A nanobody against the divalent-cation tolerance protein CutA

We start with a nanobody of 121 residues, set against CutA from Verrucomicrobiota and touching it mainly through its three CDR loops.

Target sequence: MKLALTTFATQEEAAAVVRQLLEERVIACGTILPPARSLYVWHGKVEDSTESVVLLKTGASRLDDLRERLLALHPYDTPEFVVLDPETASPAYLAWVRQSCGE

Starting nanobody: QVQLVESGGGSVQAGGSLRLSCAASGVIDRLRLLGWFRQAPGKQREFVAAINVRSGLTYYADSVKGRFTITRDNAKNTMYLQMDSLKPEDTAVYYCNARRPDVSPGEENYWGQGTQVTVSS

Modelled complex:
Amino acid sequence: MKLALTTFATQEEAAAVVRQLLEERVIACGTILPPARSLYVWHGKVEDSTESVVLLKTGASRLDDLRERLLALHPYDTPEFVVLDPETASPAYLAWVRQSCGE
Amino acid sequence: QVQLVESGGGSVQAGGSLRLSCAASGVIDRLRLLGWFRQAPGKQREFVAAINVRSGLTYYADSVKGRFTITRDNAKNTMYLQMDSLKPEDTAVYYCNARRPDVSPGEENYWGQGTQVTVSS
Repeated sequence: MKLALTTFATQEEAAAVVRQLLEERVIACGTILPPARSLYVWHGKVEDSTESVVLLKTGASRLDDLRERLLALHPYDTPEFVVLDPETASPAYLAWVRQSCGE
Repeated sequence: QVQLVESGGGSVQAGGSLRLSCAASGVIDRLRLLGWFRQAPGKQREFVAAINVRSGLTYYADSVKGRFTITRDNAKNTMYLQMDSLKPEDTAVYYCNARRPDVSPGEENYWGQGTQVTVSS
């Protein structure tokens, strides 16, 4: 399985995109974290904004499809899409993830 | 620079319908999200609905799901909010909003002047 981090400006945008990805079966789960503060430099200024962080869980064979669909659905021109490779997962959980993505 | 002009606000009895319009002009070719927020007296501005102009995906606050519908006419650069089954709790100033997202989380926000919606019981 793979994990992917992405962010949205609002909880509502995050929920709508996660729901669509679930309906397309390119993810098994999307966990939307409580709102977070993001500090960053944008156009030469330090900005301080609220974001919704999302952890996506998918099968390893679906990662390319997930990247394509997330980039198409995401409001941002260049969204955060950072993939994490779990060292291990419990066999039952891994089997559930794979079945949920049609692996 | 983007300008947004709302119209279609007014007074209606509970259970009635209104349709809001928002016309966008200026440098609009890179806008990605068009939407509506509202603010009741003494309350914070809250999200109502939005549409992603690239994907067509729509987003709704839970309080308006199933009652409000956001649509867009690409040819006229106009967005609409159809509001059905209106409740007194929907009484607010409704603001058209446009967003030009860039590299997450960077974005530009544009706001209209607002249009009053009043729902009487």

Numbering runs sequentially along each chain, with no antibody scheme. All structures and effects on binding here are computed, not measured.

The nanobody's CDR3 runs along the target loop from P75 to P79, making backbone hydrogen bonds, and reaches the target's Y40 and E51. Binder arginines R30, R32 and R54 pair with target D77, while R99 pairs with target E13. CDR2 leans on the helix bearing E13, A16 and V17. Each trial alters the best design so far, the parent.

The first trial, P101→I, is predicted to diminish binding. This CDR3 proline rests against target P75 and Y76. With isoleucine, the nanobody cannot be placed reliably, so there are no contacts to explain the loss.

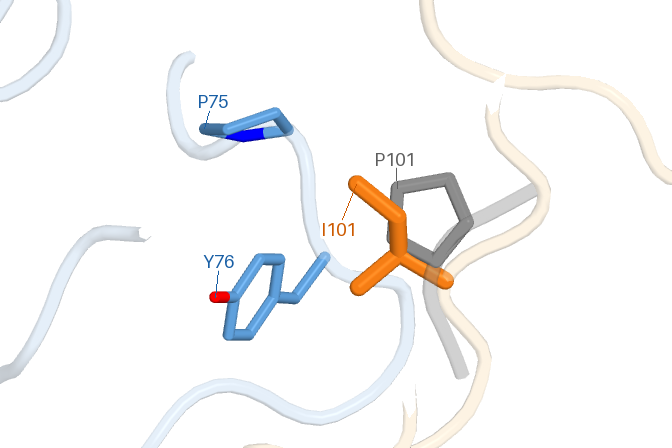
P101→I beside target P75 and Y76, with the old side chain gray, the new one orange and target residues blue. Throughout, dashed lines are the polar contacts of just the one model drawn; the text goes by what most predictions agree on, which may be fewer bonds.

With R32→N/P101→L, computed binding goes up. In CDR1, N32 trades the salt bridge with target D77 for hydrogen bonds to D77 and the P75 backbone. L101 keeps proline's contacts and adds a backbone hydrogen bond to D77, plausibly using the amide hydrogen that proline lacks. Isoleucine has that hydrogen too, so this cannot be the whole story. We carry both replacements forward without crediting either alone.

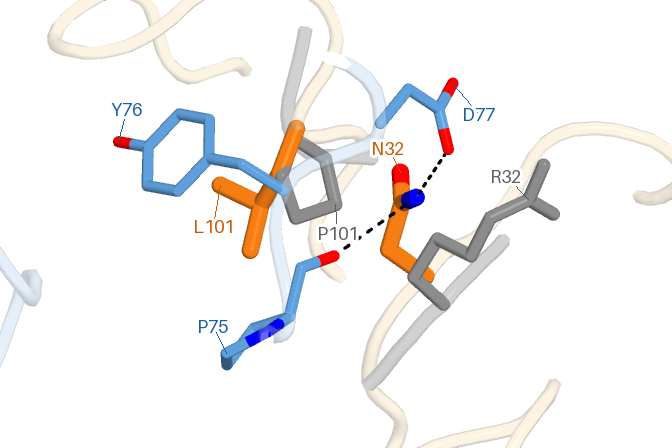
R32→N/P101→L with target P75, Y76 and D77.

Next, E107→Q is predicted to strengthen binding. This CDR3 glutamate only grazes target A9 and Y76, and glutamine adds light contact with Y40, S49 and T50. Shedding a negative charge may suit a surface already rich in acids. Q107 joins the parent.

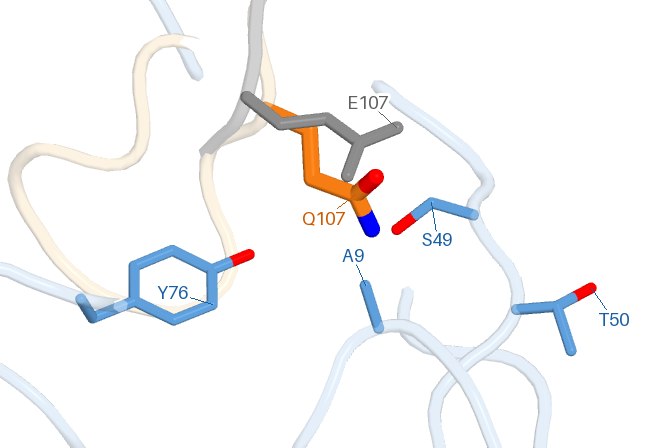
E107→Q near target A9, S49, T50 and Y76.

For L101→D/E108→N, the modelled interaction gets much weaker. No dependable pose emerges. E108 only brushes target W42 and H43 in the parent, whereas L101 covers P75 and Y76. A carboxylate on those rings, beside target D77, is the likelier culprit, though the pair is not separated.

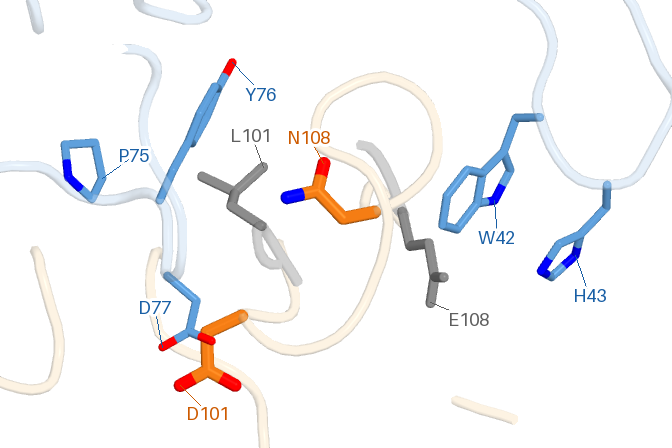
L101→D/E108→N with target W42, H43, P75, Y76 and D77.

The trial P105→R/G106→S is computed to be strongly unfavorable. The parent's P105 nestles against target Y40 and E51, and its backbone bonds to Y40 and Y76. Arginine touches only S49, and serine loses glycine's backbone bond to Y76. The turn in CDR3 may depend on the proline.

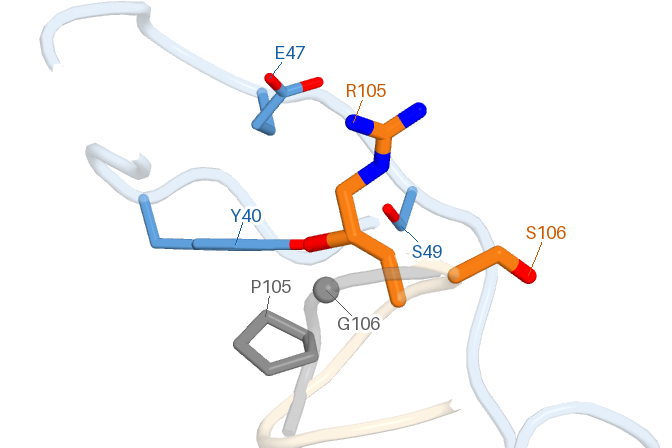
P105→R/G106→S near target Y40, E47 and S49, with the old binder laid onto the new pose.

With R99→K/Q107→I, computed binding goes down. Both new side chains touch target A9, but the salt bridge from position 99 to target E13 is gone. Lysine keeps the charge, yet perhaps lacks arginine's reach and geometry. Losing glutamine's polar tip could also contribute.

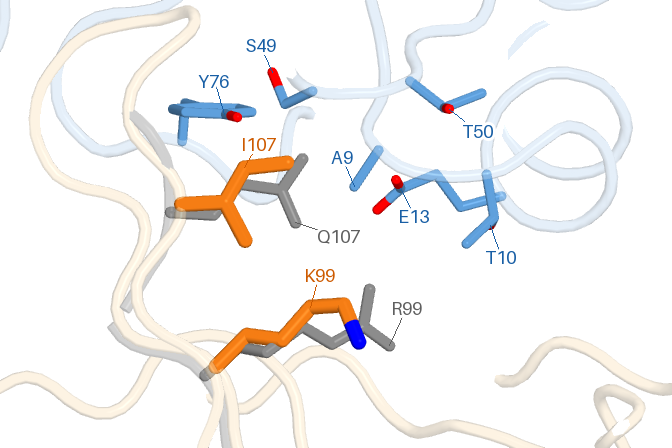
R99→K/Q107→I among target A9, T10, E13, S49, T50 and Y76.

The pair D102→P/G106→H is predicted to boost binding. Proline removes a negative charge from beside target D77 and meets W42, keeping the backbone bond to T78 while giving up the one to D77. Histidine keeps glycine's backbone bond to Y76, and both presses against and hydrogen-bonds to target Y40 and W42. A polar ring seems well matched to these aromatics, which carry polar groups themselves. Some CDR2 contacts slip, but this becomes the parent.

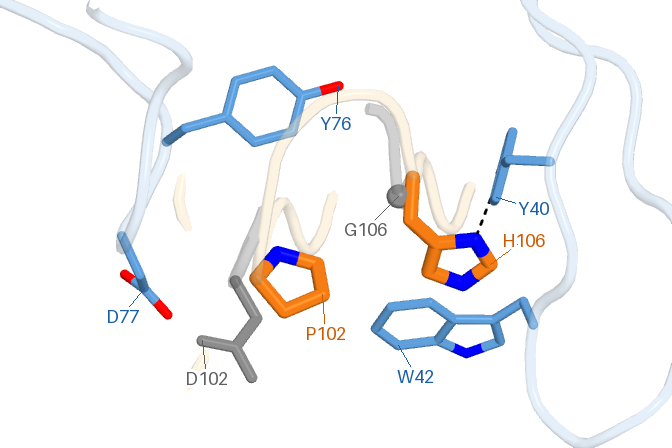
D102→P/G106→H with target Y40, W42, Y76 and D77.

Now L101→Y/P102→T is predicted to weaken binding sharply. Tyrosine keeps leucine's contacts, reaches target A9 and hydrogen-bonds to E13. Threonine regains the backbone bond to D77 but leaves W42. Losing proline's stiffness or crowding position 101 could be responsible, but the contacts, richer on the whole, do not explain so large a drop.

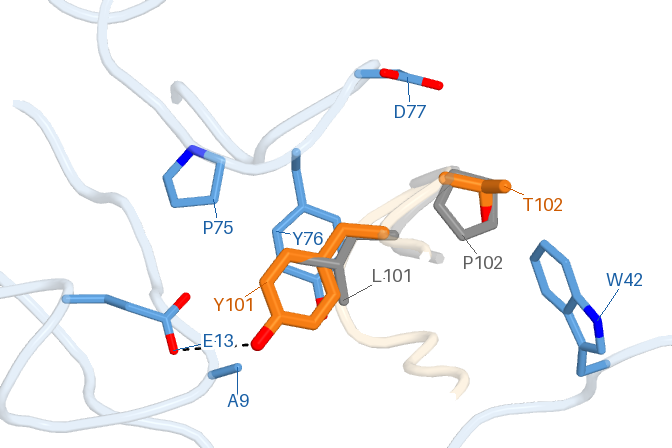
L101→Y/P102→T with target A9, E13, W42, P75, Y76 and D77.

For L33→F/S104→A, the modelled interaction gets weaker. In CDR1, phenylalanine touches target E13 instead of P75, giving up a natural nonpolar pairing. Alanine stays against target Y76 and P79 but, lacking serine's hydroxyl, loses the hydrogen bond to the E80 backbone. Either loss could matter.

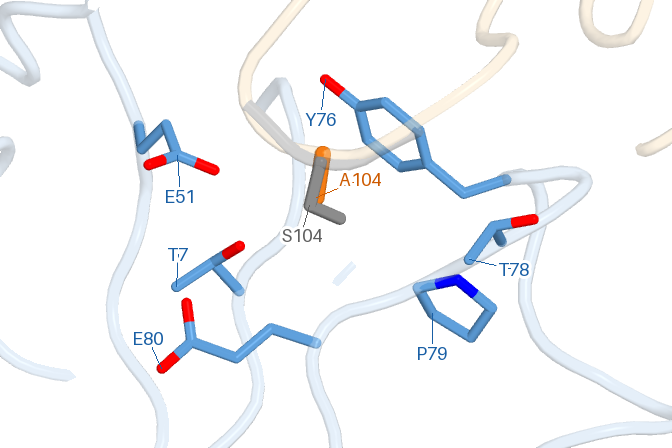
S104→A amid target T7, E51, Y76, T78, P79 and E80.

The replacement L31→I leaves computed binding essentially unchanged. Neither side chain at this CDR1 position makes lasting contact with the target, and the parent keeps leucine.

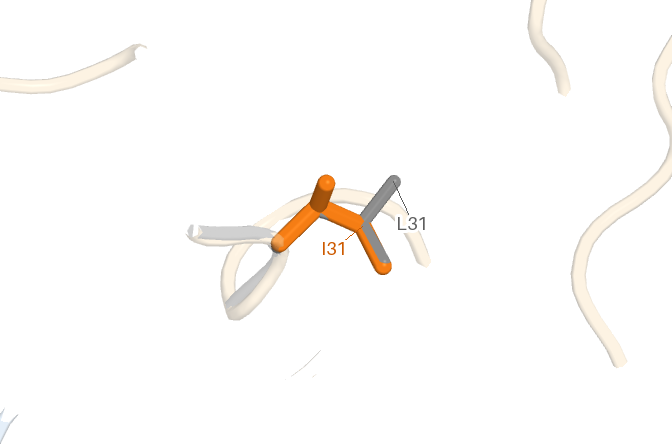
L31→I, with no target residue close enough to draw.

The trial L101→V is computed to be about neutral. Valine loses target P75 but holds Y76 and the backbone bond to D77, while binder N52 picks up P75. L101 stays. Valine is branched like isoleucine, so branching alone is unlikely to explain the first trial, which also still had R32.

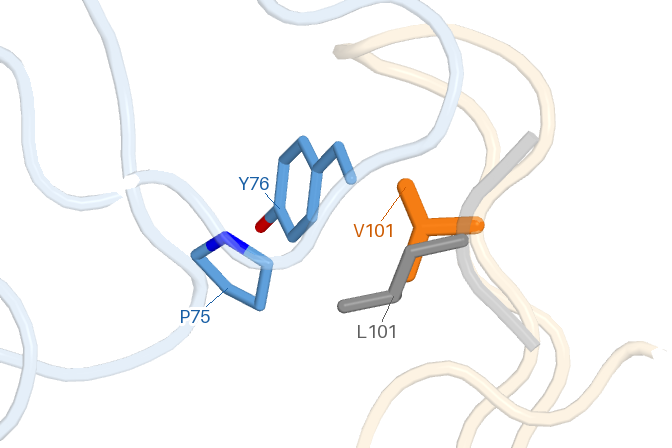
L101→V beside target P75 and Y76.

In CDR2, Y59→S is predicted to strengthen binding. Tyrosine lies across target E13 and A16, and serine touches only E13. Meanwhile binder F47 gains target T10, binder A50 reaches E13, and N52 recovers a hydrogen bond to the target's L73 backbone. Removing the ring apparently lets this face settle against the helix. We keep S59.

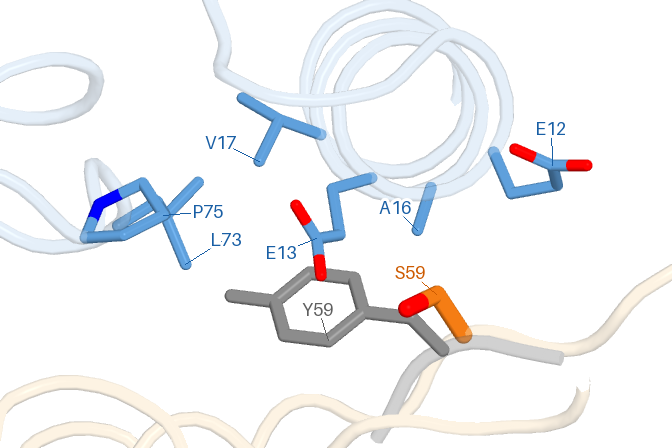
Y59→S with target E12, E13, A16, V17, L73 and P75.

With S104→T/H106→L, computed binding goes down steeply. Threonine shifts to target Y40, abandoning serine's contacts with Y76 and T78 through E80. Leucine merely skims Y40 and W42, without histidine's hydrogen bonds. The inference is that 104 has little spare room, that 106 needs more than a greasy side chain, or both.

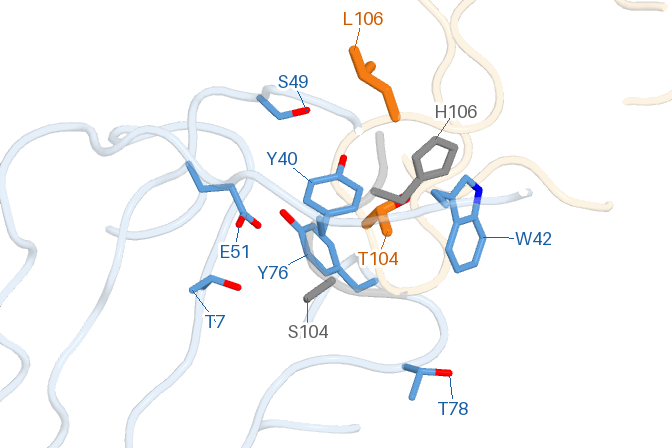
S104→T/H106→L with target T7, Y40, W42, S49, E51, Y76 and T78.

Restoring aspartate, P102→D, is computed to be unfavorable. The backbone bond to target T78 survives, but the contact with W42 goes, and a new salt bridge from binder R100 to target D77 does not compensate. This isolates a benefit of proline, probably from covering the tryptophan and stiffening the loop.

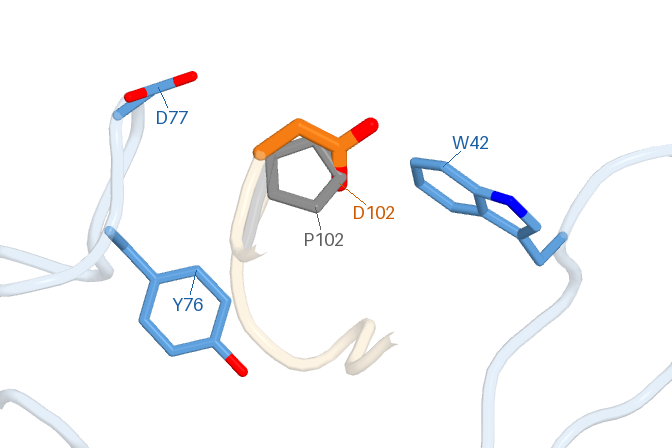
P102→D near target W42, Y76 and D77.

The trial S59→Y/H106→P is predicted to diminish binding. Tyrosine spreads over the target helix again, and binder F47 and A50 lose their recent gains. Proline still touches target Y40 and W42 but cannot hydrogen-bond to them. Since tyrosine already fared worse than serine, proline's share is uncertain.

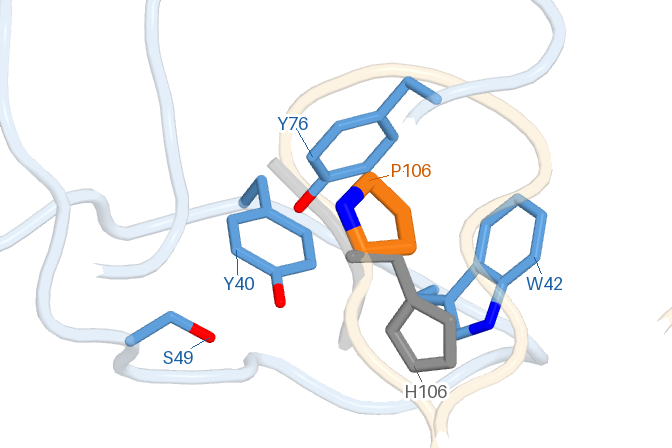
H106→P with target Y40, W42, S49 and Y76.

For T58→F, the modelled interaction holds about steady. Both side chains at this CDR2 position only skirt target A16, so the ring seems to find nothing to grip. The parent retains threonine.

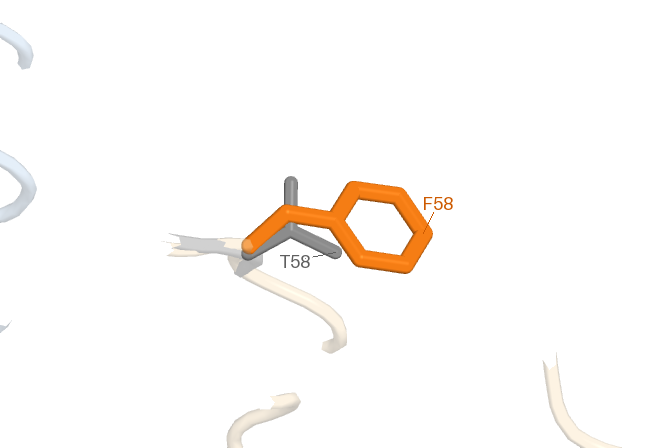
T58→F, with no target residue near enough to show.

With L33→K/H106→F, the modelled interaction gets far weaker. The variant has no trustworthy placement, so we can only reason from the parent. Lysine puts a charge where leucine meets target P75, and phenylalanine lacks the ring nitrogens that bond to target Y40 and W42.

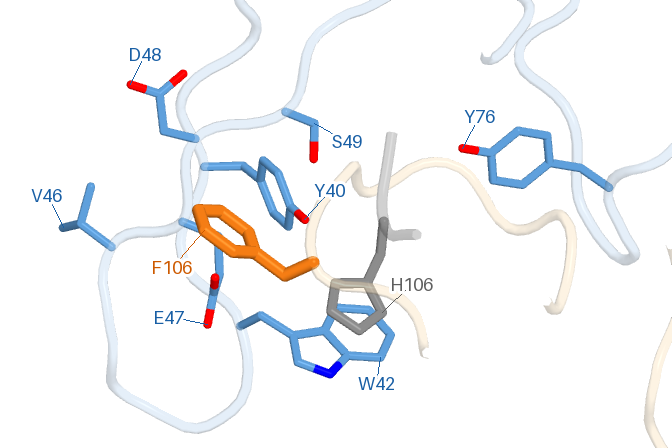
H106→F near target Y40, W42, S49 and Y76, with the variant laid onto the earlier design's pose.

The replacement A50→P is predicted to weaken binding greatly. At the start of CDR2, proline loses alanine's contact with target E13. Binder F47 and S59 also leave E13, and F47 leaves T10. Proline probably distorts the strand supporting this face.

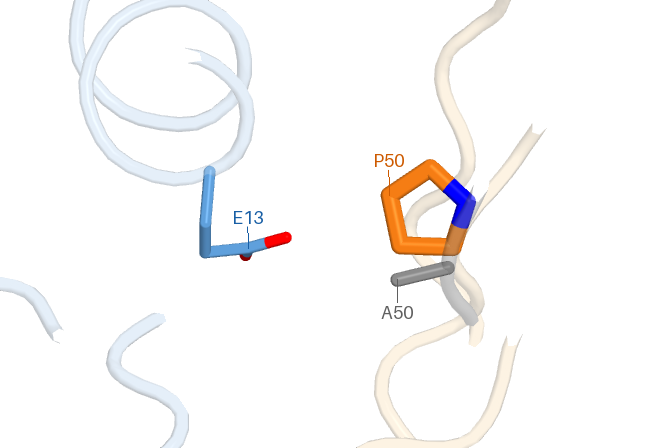
A50→P beside target E13.

The best design is therefore the parent carrying R32→N/Y59→S/P101→L/D102→P/G106→H/E107→Q. Its interface is modelled with confidence, and its predicted binding is far stronger than at the start.

Final nanobody: QVQLVESGGGSVQAGGSLRLSCAASGVIDRLNLLGWFRQAPGKQREFVAAINVRSGLTSYADSVKGRFTITRDNAKNTMYLQMDSLKPEDTAVYYCNARRLPVSPHQENYWGQGTQVTVSS

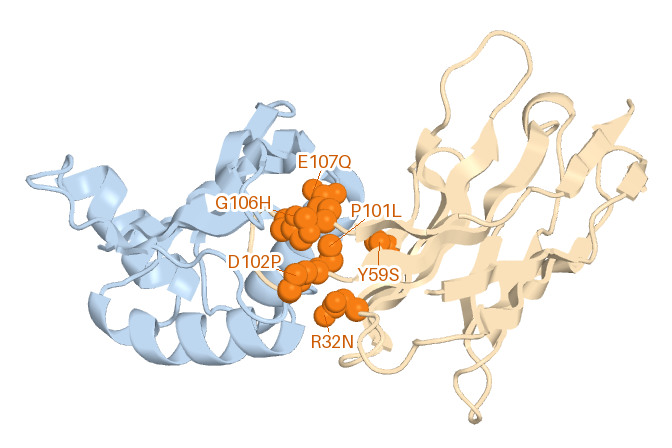
The final complex, with the target pale blue, the binder pale orange and side chains that differ from the start as orange spheres.

What does this target want? The predictions favor a CDR3 that follows the target's Y76 to E80 backbone and covers Y40 and W42. That means a nonpolar leucine or valine at binder position 101, prolines at 102 and 105, a small serine at 104, and histidine at 106 for its ring and hydrogen bonds. In CDR1, they favor asparagine at 32 and leucine at 33, facing target D77 and P75. Around target E13, they favor arginine at 99, with small residues at 50 and 59 that let framework F47 come close. Support for 32, 33, 99, 104, 105 and 106 comes only from paired replacements.

The predictions argue against acids at binder positions 102 and 107, and probably 101. They also discourage tyrosine at 59, proline at 50 and, more tentatively, purely nonpolar side chains at 106. Positions 31 and 58 look indifferent to the replacements tried.